Nanobody design against a Pseudomonadota glyoxalase

The target was a glyoxalase from Pseudomonadota, possibly a single domain of the full protein. Its site consisted mainly of one face of a helix, a neighbouring strand and the loops around them.

Target sequence: MTEARTEARTEPLTLGVHHVGLAVPDLDAAQRFFCDVLGWRVVGEVPDYPAVFVGDGTTMLTLWRVADPAGAVAFDRRRNVGLHHLALAVADAAALATVHAKVALVPGVTIEFAPEPVRPGSPTHHFICTMPGGVRIEFATVNKAPA

Starting nanobody (VHH) sequence: QVQLVESGGGLVQAGGSLRLSCAASGLPISKYYMAWFRRAPGKEREFVAAISASGDYKYYADSVKGRFTISRDHAKNTVSLQMNSLRPEDTAVYYCAAILVGKRGSKSSTPSKAYWGQGTRVTVSA

This is the structural model for those sequences.
């Protein structure tokens, strides 16, 4: 008689992402990108660093100015070990298109590609841009089924 | 020199239809994400509809979905917005935009560039 092995599921010791810290060369431009363009709010600051904390009610980012913006090493997902991109959820395809149109107007933003399915036939649509300072930001639909 | 020129606006009764057109010169629309925005009196410019450079994907604001249809004509280098079942809330100046984007996987460092038309006024009376 073969004893059946029950695979015990260990609960994760973490509850999710609390916040993400981004080092940026231009703190004001980064803040305007999240607050003025994406509708986020300032939720804290560290004036002496300097740093500004921004949130959308679900996600918090902490934005930290680099010490020497002119001499800083640029974001480069292929050459620097670290962040490849940060993905933010949007409600649906219409929200995705609205975000895309808004960020495309921001000076210094590069749209890597316009809204499209993550793969052929996928209900998830996305696009990637660079925020001011060069960090890659993805926006992706959550594809909730309507009632 | 890039130029986008909107036409087809006017006065229409609620429930009516209009077709807006955006003629592009100095750029091939096949390389641009083409979009329509509108600005109502006292309000900020808002997204209406868009069509991908390939033409494979179309996007609409929730307020116009099912009533408006975006399309394009490569031979005439134009983008159109068919507006049906118009409501007084659709009253606005409508703007065409062309947004240059990179290719997926490209290492392009060129910032995004958006071109705007001067707008065409649409008035929907009750």
């Amino acid at each position: 008689m073969t004893e059946a092995r029950t695979e015990a599921r260990t609960e994760p010791l973490t509850l999710g992402v609390h916040h993400v810290g981004l080092a940026v060369p231009d703190l004001d431009a980064a803040q305007r990108f999240f607050c003025d363009v994406l509708g986020w709010r300032v939720v804290g600051e560290v004036p002496d660093y300097p740093a500004v904390f921004v949130g959308d009610g679900t996600t918090m980012l902490t934005l930290w100015r680099v010490a020497d913006p002119a001499g800083a090493v640029a974001f480069d997902r292929r050459r620097n070990v670290g962040l490849h991109h940060l993905a933010l959820a949007v409600a649906d395809a219409a929200a995705l298109a609205t975000v895309h149109a808004k960020v495309a107007l921001v000076p210094g933003v590069t749209i890597e590609f316009a809204p499209e399915p993550v793969r052929p036939g996928s209900p998830t649509h996305h696009f990637i841009c660079t925020m001011p300072g060069g960090v890659r930001i993805e926006f992706a639909t959550v594809n909730k089924a309507p009632a | 020199q890039v130029q986008l020129v909107e036409s087809g606006g006017g006065l229409v009764q609620a429930g009516g239809s209009l077709r807006l057109s955006c003629a592009a010169s100095g750029l091939p629309i096949s390389k641009y994400y083409m979009a329509w925005f509108r600005r109502a009196p006292g309000k900020e410019r808002e997204f209406v509809a868009a069509i991908s450079a390939s033409g494979d994907y179309k996007y609409y604001a929730d307020s116009v979905k099912g009533r408006f249809t975006i399309s394009r004509d490569h031979a005439k280098n134009t983008v159109s917005l068919q507006m049906n079942s118009l409501r007084p809330e659709d009253t606005a100046v409508y703007y065409c935009a062309a947004i240059l984007v990179g290719k997926r996987g490209s290492k392009s460092s060129t910032p995004s560039k958006a071109y705007w038309g001067q707008g065409t006024r649409v008035t929907v009376s009750a």

All structures and binding outcomes here were predicted by a model, and experiments might show something different. Residues are numbered sequentially along each chain, without an antibody numbering scheme.

At the start, the binder's framework residues F37, F47 and W116 lay along the target helix, from A97 to L105. Y33 in CDR1 and Y57 and Y59 in CDR2 covered the target loop from A114 to P117, while CDR3 followed the target strand around I111.

Round 1 made two mutations in the binder, Y to F at position 33 and S to I at position 112. Y33 had rested against target H100, A114 and P115, and S112 had hydrogen-bonded to the backbone of target V109 and I111. Predicted binding was about the same, so the starting design remained the current lead. F33 kept the tyrosine's neighbours, I112 made no lasting contact, and binder A114 reached target L105. Either both mutations mattered little or their effects cancelled.

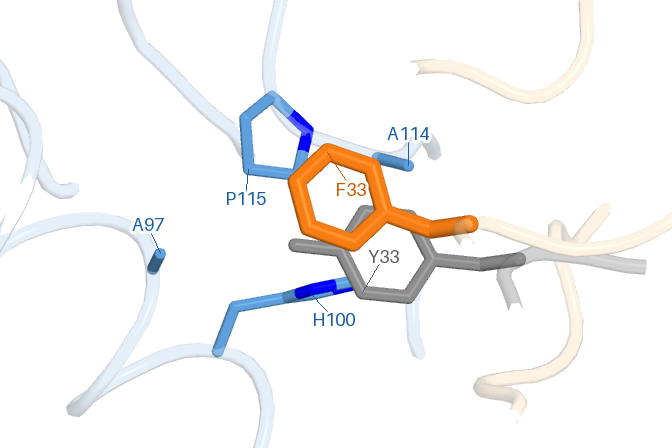
Y to F at position 33, with the old side chain in gray, the new one in orange and target A97, H100, A114 and P115 in blue. Only one of the repeated predictions is pictured each time, with dashes for its possible hydrogen bonds; some don't hold up in repeat predictions, and the text doesn't count them.

Round 2 combined Y to Q at position 33 with Y to M at position 57. The first tyrosine had touched target H100, A114 and P115, and the second target E116 and P117. The modelled interaction got weaker. The binder could not be placed reliably, leaving no contacts to interpret. Aromatic rings often stack well against proline, so losing either ring may have been costly.

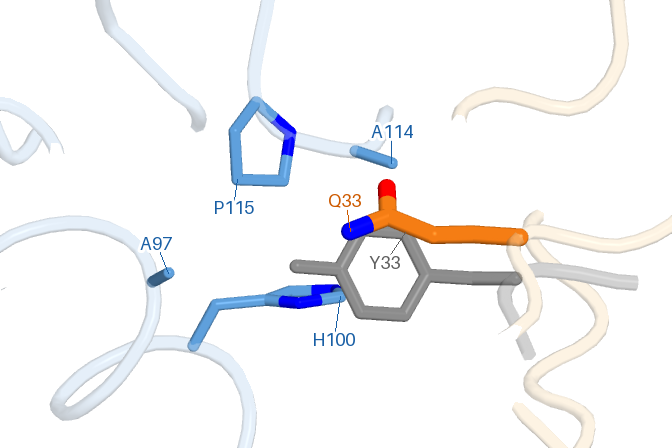
Y to Q at position 33, beside target A97, H100, A114 and P115.

Round 3 tried S to G at position 112, where the serine had bonded to the backbone of target V109 and I111. The prediction hardly moved, and the mutation was not kept. G112 retained the main-chain hydrogen bond with target V109, suggesting that the serine hydroxyl was dispensable in this design.

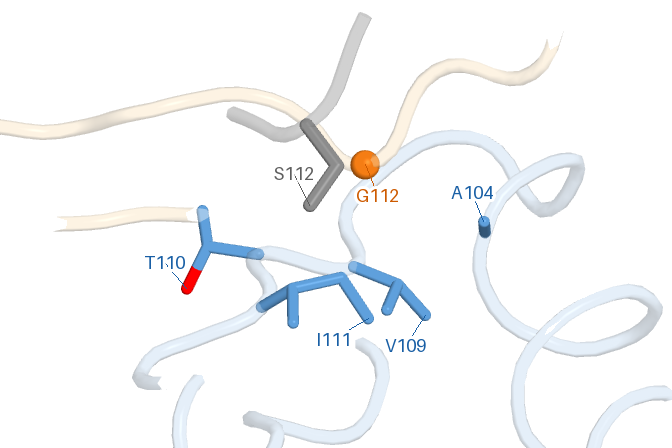
S to G at position 112, near target A104, V109, T110 and I111.

Round 4 changed the same serine beside target V109 and I111, this time S to L at position 112. By the model, this design was less likely to bind, and it was dropped. No dependable pose emerged. Since glycine had been tolerated, a plausible reading was that leucine was too bulky to sit so near the target backbone.

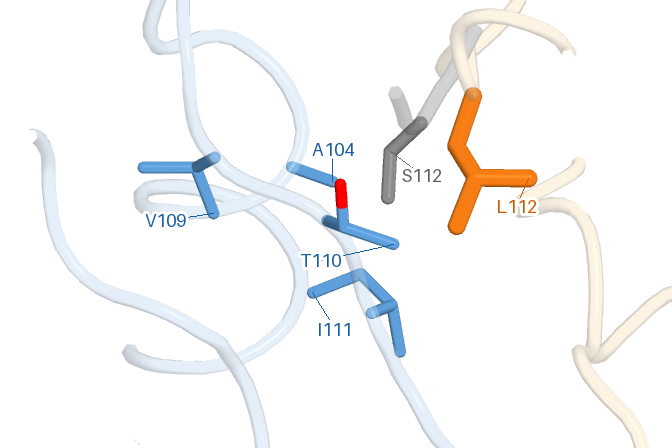
S to L at position 112, near target A104, V109, T110 and I111.

Round 5 made Y to F at position 33 alone, altering the ring that met target H100, A114 and P115. The result was a predicted gain, and this design became the current lead. F33 touched the same residues, while binder S112 lost its hydrogen bond to target I111, so the contacts did not explain the gain. Perhaps this largely nonpolar patch suited a ring with no hydroxyl to bury. In hindsight, I112 had probably cancelled the benefit in round 1.

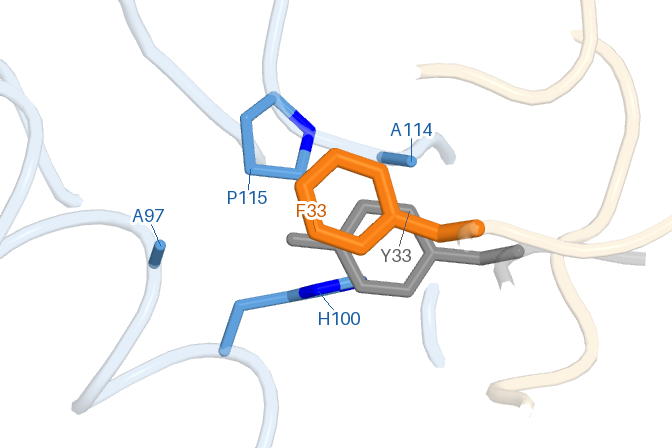
Y to F at position 33, beside target A97, H100, A114 and P115.

Round 6 introduced P to E at position 111 in CDR3, where the proline had only grazed target V109 and T110. The modelled interaction got stronger, and the mutation was carried forward. E111 lay against target P107 and G108 and hydrogen-bonded to the backbone of G108. No salt bridge appeared, so the benefit probably came from a longer, polar residue reaching this edge of the site.

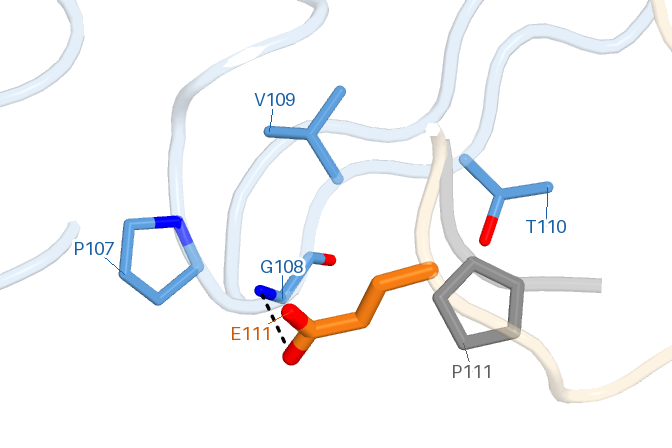
P to E at position 111, with target P107, G108, V109 and T110.

Round 7 paired A to H at position 53 in CDR2 with V to S at position 101 in CDR3. In the current lead, A53 had no persistent contact and V101 leaned on target A114. A large predicted gain followed, and both mutations joined the current lead. H53 just brushed target A114, while S101 settled against target I111 and F113. A smaller residue may have let CDR3 fit the strand more closely, though neither mutation was tested alone.

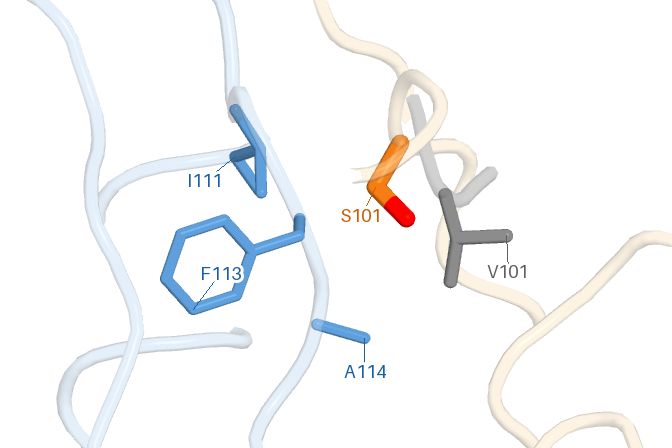
V to S at position 101, with target I111, F113 and A114.

Round 8 tested S to L at position 101, replacing the serine that lay against target I111 and F113. The design was far less likely to bind, by the model, and serine stayed. L101 lost both strand contacts and touched target A114, as valine had. H53 was still present, so the comparison pointed to position 101 itself, where a compact side chain seemed more useful than a hydrophobic one.

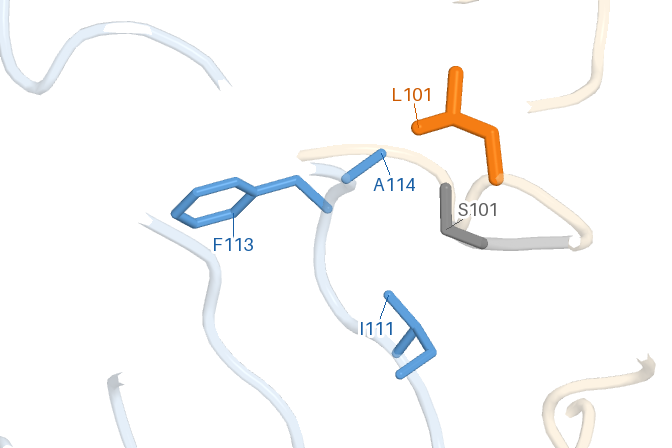
S to L at position 101, with target I111, F113 and A114.

Round 9 made A to M at position 114 of the binder, a CDR3 alanine that had touched L105 on the target helix. This brought a predicted loss and was not kept. M114 reached target A101 as well as L105, but binder F37 lost contact with target T98. The longer side chain may have disturbed how the framework sat on the helix.

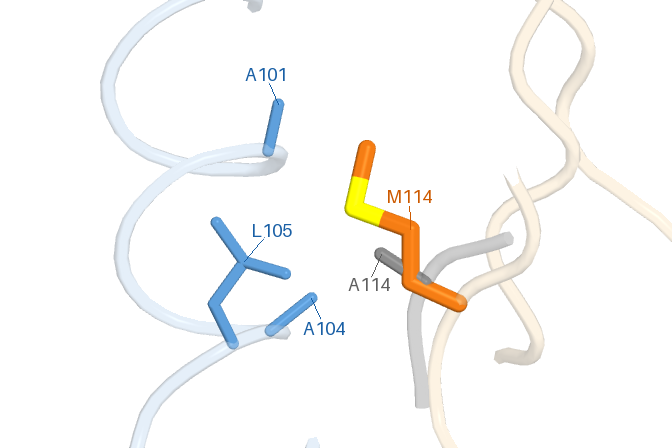
A to M at binder position 114, beside target A101, A104 and L105.

In round 10 the mutation was F to G at position 33, whose ring had rested on target H100, A114 and P115. The modelled interaction became far weaker. G33 had no stable contact, and binder F37 parted from target T98, although binder W116 picked up target L105. Removing the ring probably left a gap between the target's helix and loop.

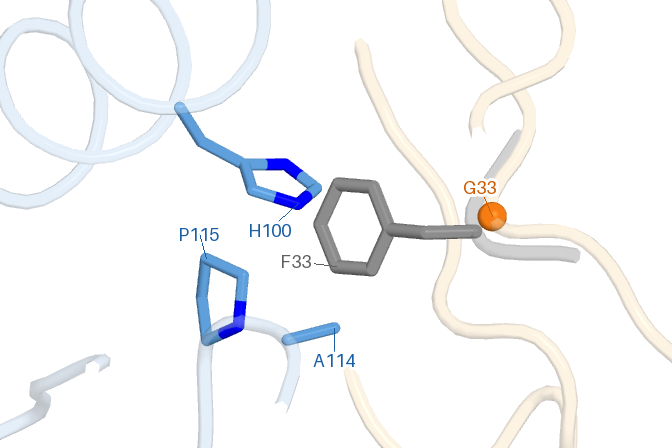
F to G at position 33, with target H100, A114 and P115.

Round 11 tried F to L at position 33, again replacing the ring next to target H100, A114 and P115. The predicted loss was large, and F33 was retained. L33 still touched all those residues; elsewhere, binder S101 lost target I111 and binder K103 gained a main-chain hydrogen bond with target E112. Leucine apparently could not reproduce the fit of a flat aromatic face, even with the same neighbours.

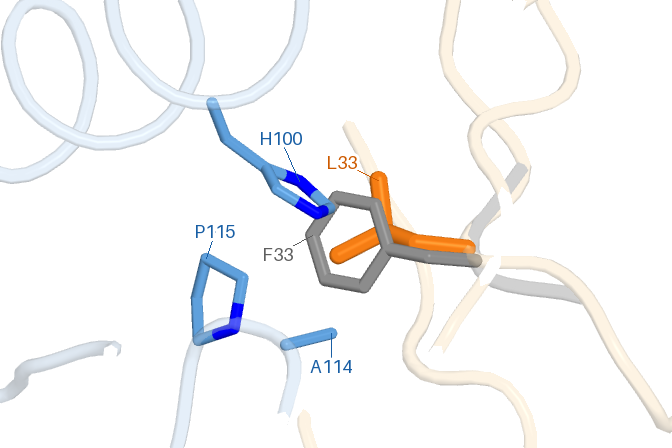
F to L at position 33, with target H100, A114 and P115.

Round 12 brought in G to R at position 102, a CDR3 glycine whose main chain had hydrogen-bonded with that of target I111. The model rated binding less likely, so the current lead stood. R102 kept that bond, touched target T110 and E112, and formed a salt bridge with E112. These added contacts did not account for the loss. Glycine's backbone freedom may have been worth more than a surface charge pair.

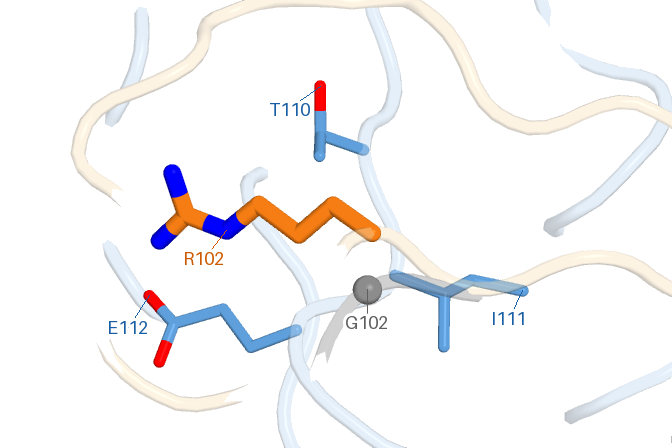
G to R at position 102, along target T110, I111 and E112.

Round 13 made S to G at position 106, a CDR3 residue in marginal contact with target E112. Predicted binding was essentially unchanged, and the mutation was not adopted. G106 had no regular partner on the target, suggesting that the serine's glancing contact had contributed little.

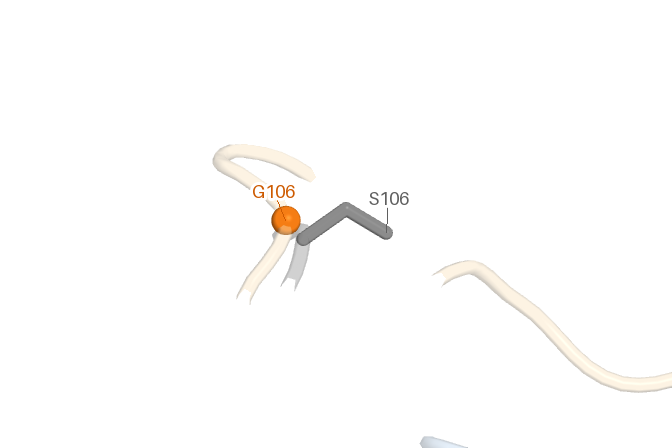
S to G at position 106, with no target residue close enough to be drawn.

Round 14 combined F to T at position 33 with L to I at position 100. F33 had covered target H100, A114 and P115, whereas binder L100 had only skimmed target I111. The modelled interaction weakened, and neither mutation was kept. T33 retained only target H100, while I100 touched target I111 and bonded through its backbone to target H100. New main-chain hydrogen bonds linked binder S101 to target A114, and binder K103 and R104 to target E112, though S101 lost target I111. These bonds may have partly offset the missing ring, but the two mutations could not be judged separately.

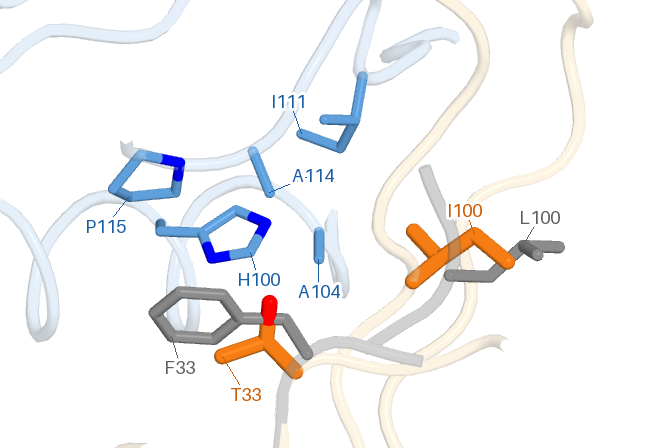
F to T at position 33 and L to I at position 100, with target H100, A104, I111, A114 and P115.

Round 15 joined F to I at position 33 with S to H at position 106. The ring had sat against target H100, A114 and P115, and the serine had lightly touched target E112. Together they gave a large predicted loss and were dropped. I33 no longer reached target P115, H106 still only grazed target E112, and binder F37 lost target T98. Earlier rounds made the missing ring the likelier cause, without ruling out H106.

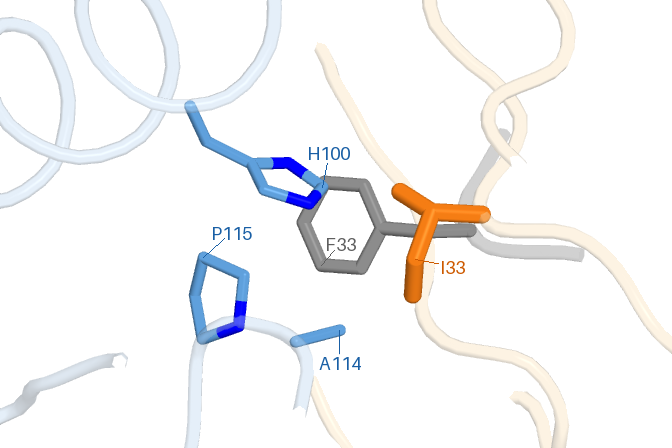
F to I at position 33, with target H100, A114 and P115.

Round 16 made S to F at position 101 and S to M at position 112. S101 had lain against target I111 and F113, while S112 had touched target A104 and I111 and bonded to the backbone of target V109 and I111. By the model, the design was far less likely to bind. F101 kept the serine's neighbours and added target A114, and binder Y59 gained a hydrogen bond to the backbone of target E116, but M112 made no sustained contact. Bulk at either position could have unsettled CDR3, in line with the leucine results at both.

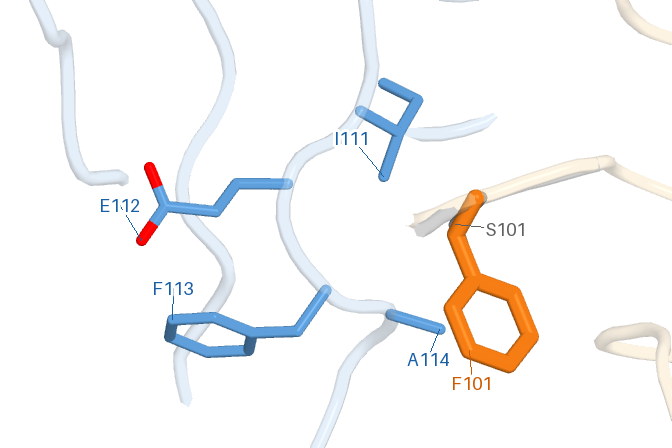
S to F at position 101, with target I111, E112, F113 and A114.

The best design overall came from round 7 and carried Y to F at position 33, A to H at position 53, V to S at position 101 and P to E at position 111. It showed a large predicted gain over the start, and its interface was modelled with confidence.

Final sequence: QVQLVESGGGLVQAGGSLRLSCAASGLPISKYFMAWFRRAPGKEREFVAAISHSGDYKYYADSVKGRFTISRDHAKNTVSLQMNSLRPEDTAVYYCAAILSGKRGSKSSTESKAYWGQGTRVTVSA

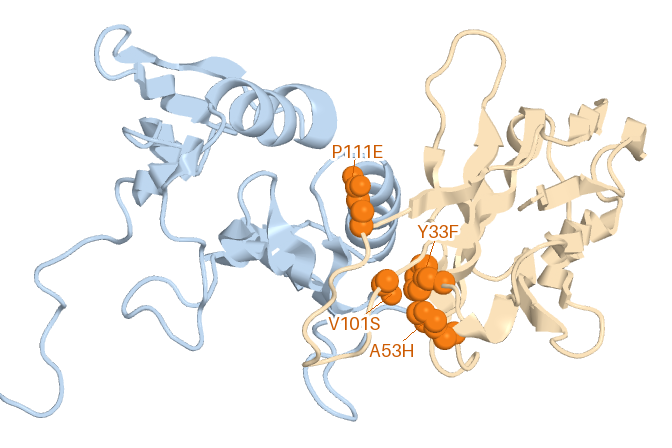
The whole final complex, with the target in pale blue, the binder in pale orange and the side chains that differ from the start as orange spheres.

Overall, the predictions favored a binder with an aromatic ring at position 33 against target H100, A114 and P115, where phenylalanine did better than tyrosine and far better than leucine or glycine. Around it, binder F37, F47 and I99 covered the helix, Y57 and Y59 met the loop at target P115 to P117, and binder R104 formed a salt bridge with target E116. None of those surrounding residues was mutated alone, so their individual worth remained unknown.

Along the target strand, the predictions favored small CDR3 residues: serine at 101 (gained together with histidine at 53 in CDR2), glycine at 102, and serine at 112, where glycine was also tolerated. They preferred glutamate to proline at binder position 111, near target G108, and alanine to methionine at binder position 114, against target L105. The changes to avoid were removing the ring at 33 and adding bulk at 101, 102, 112 or 114, which tended to weaken the modelled interaction even when new contacts appeared.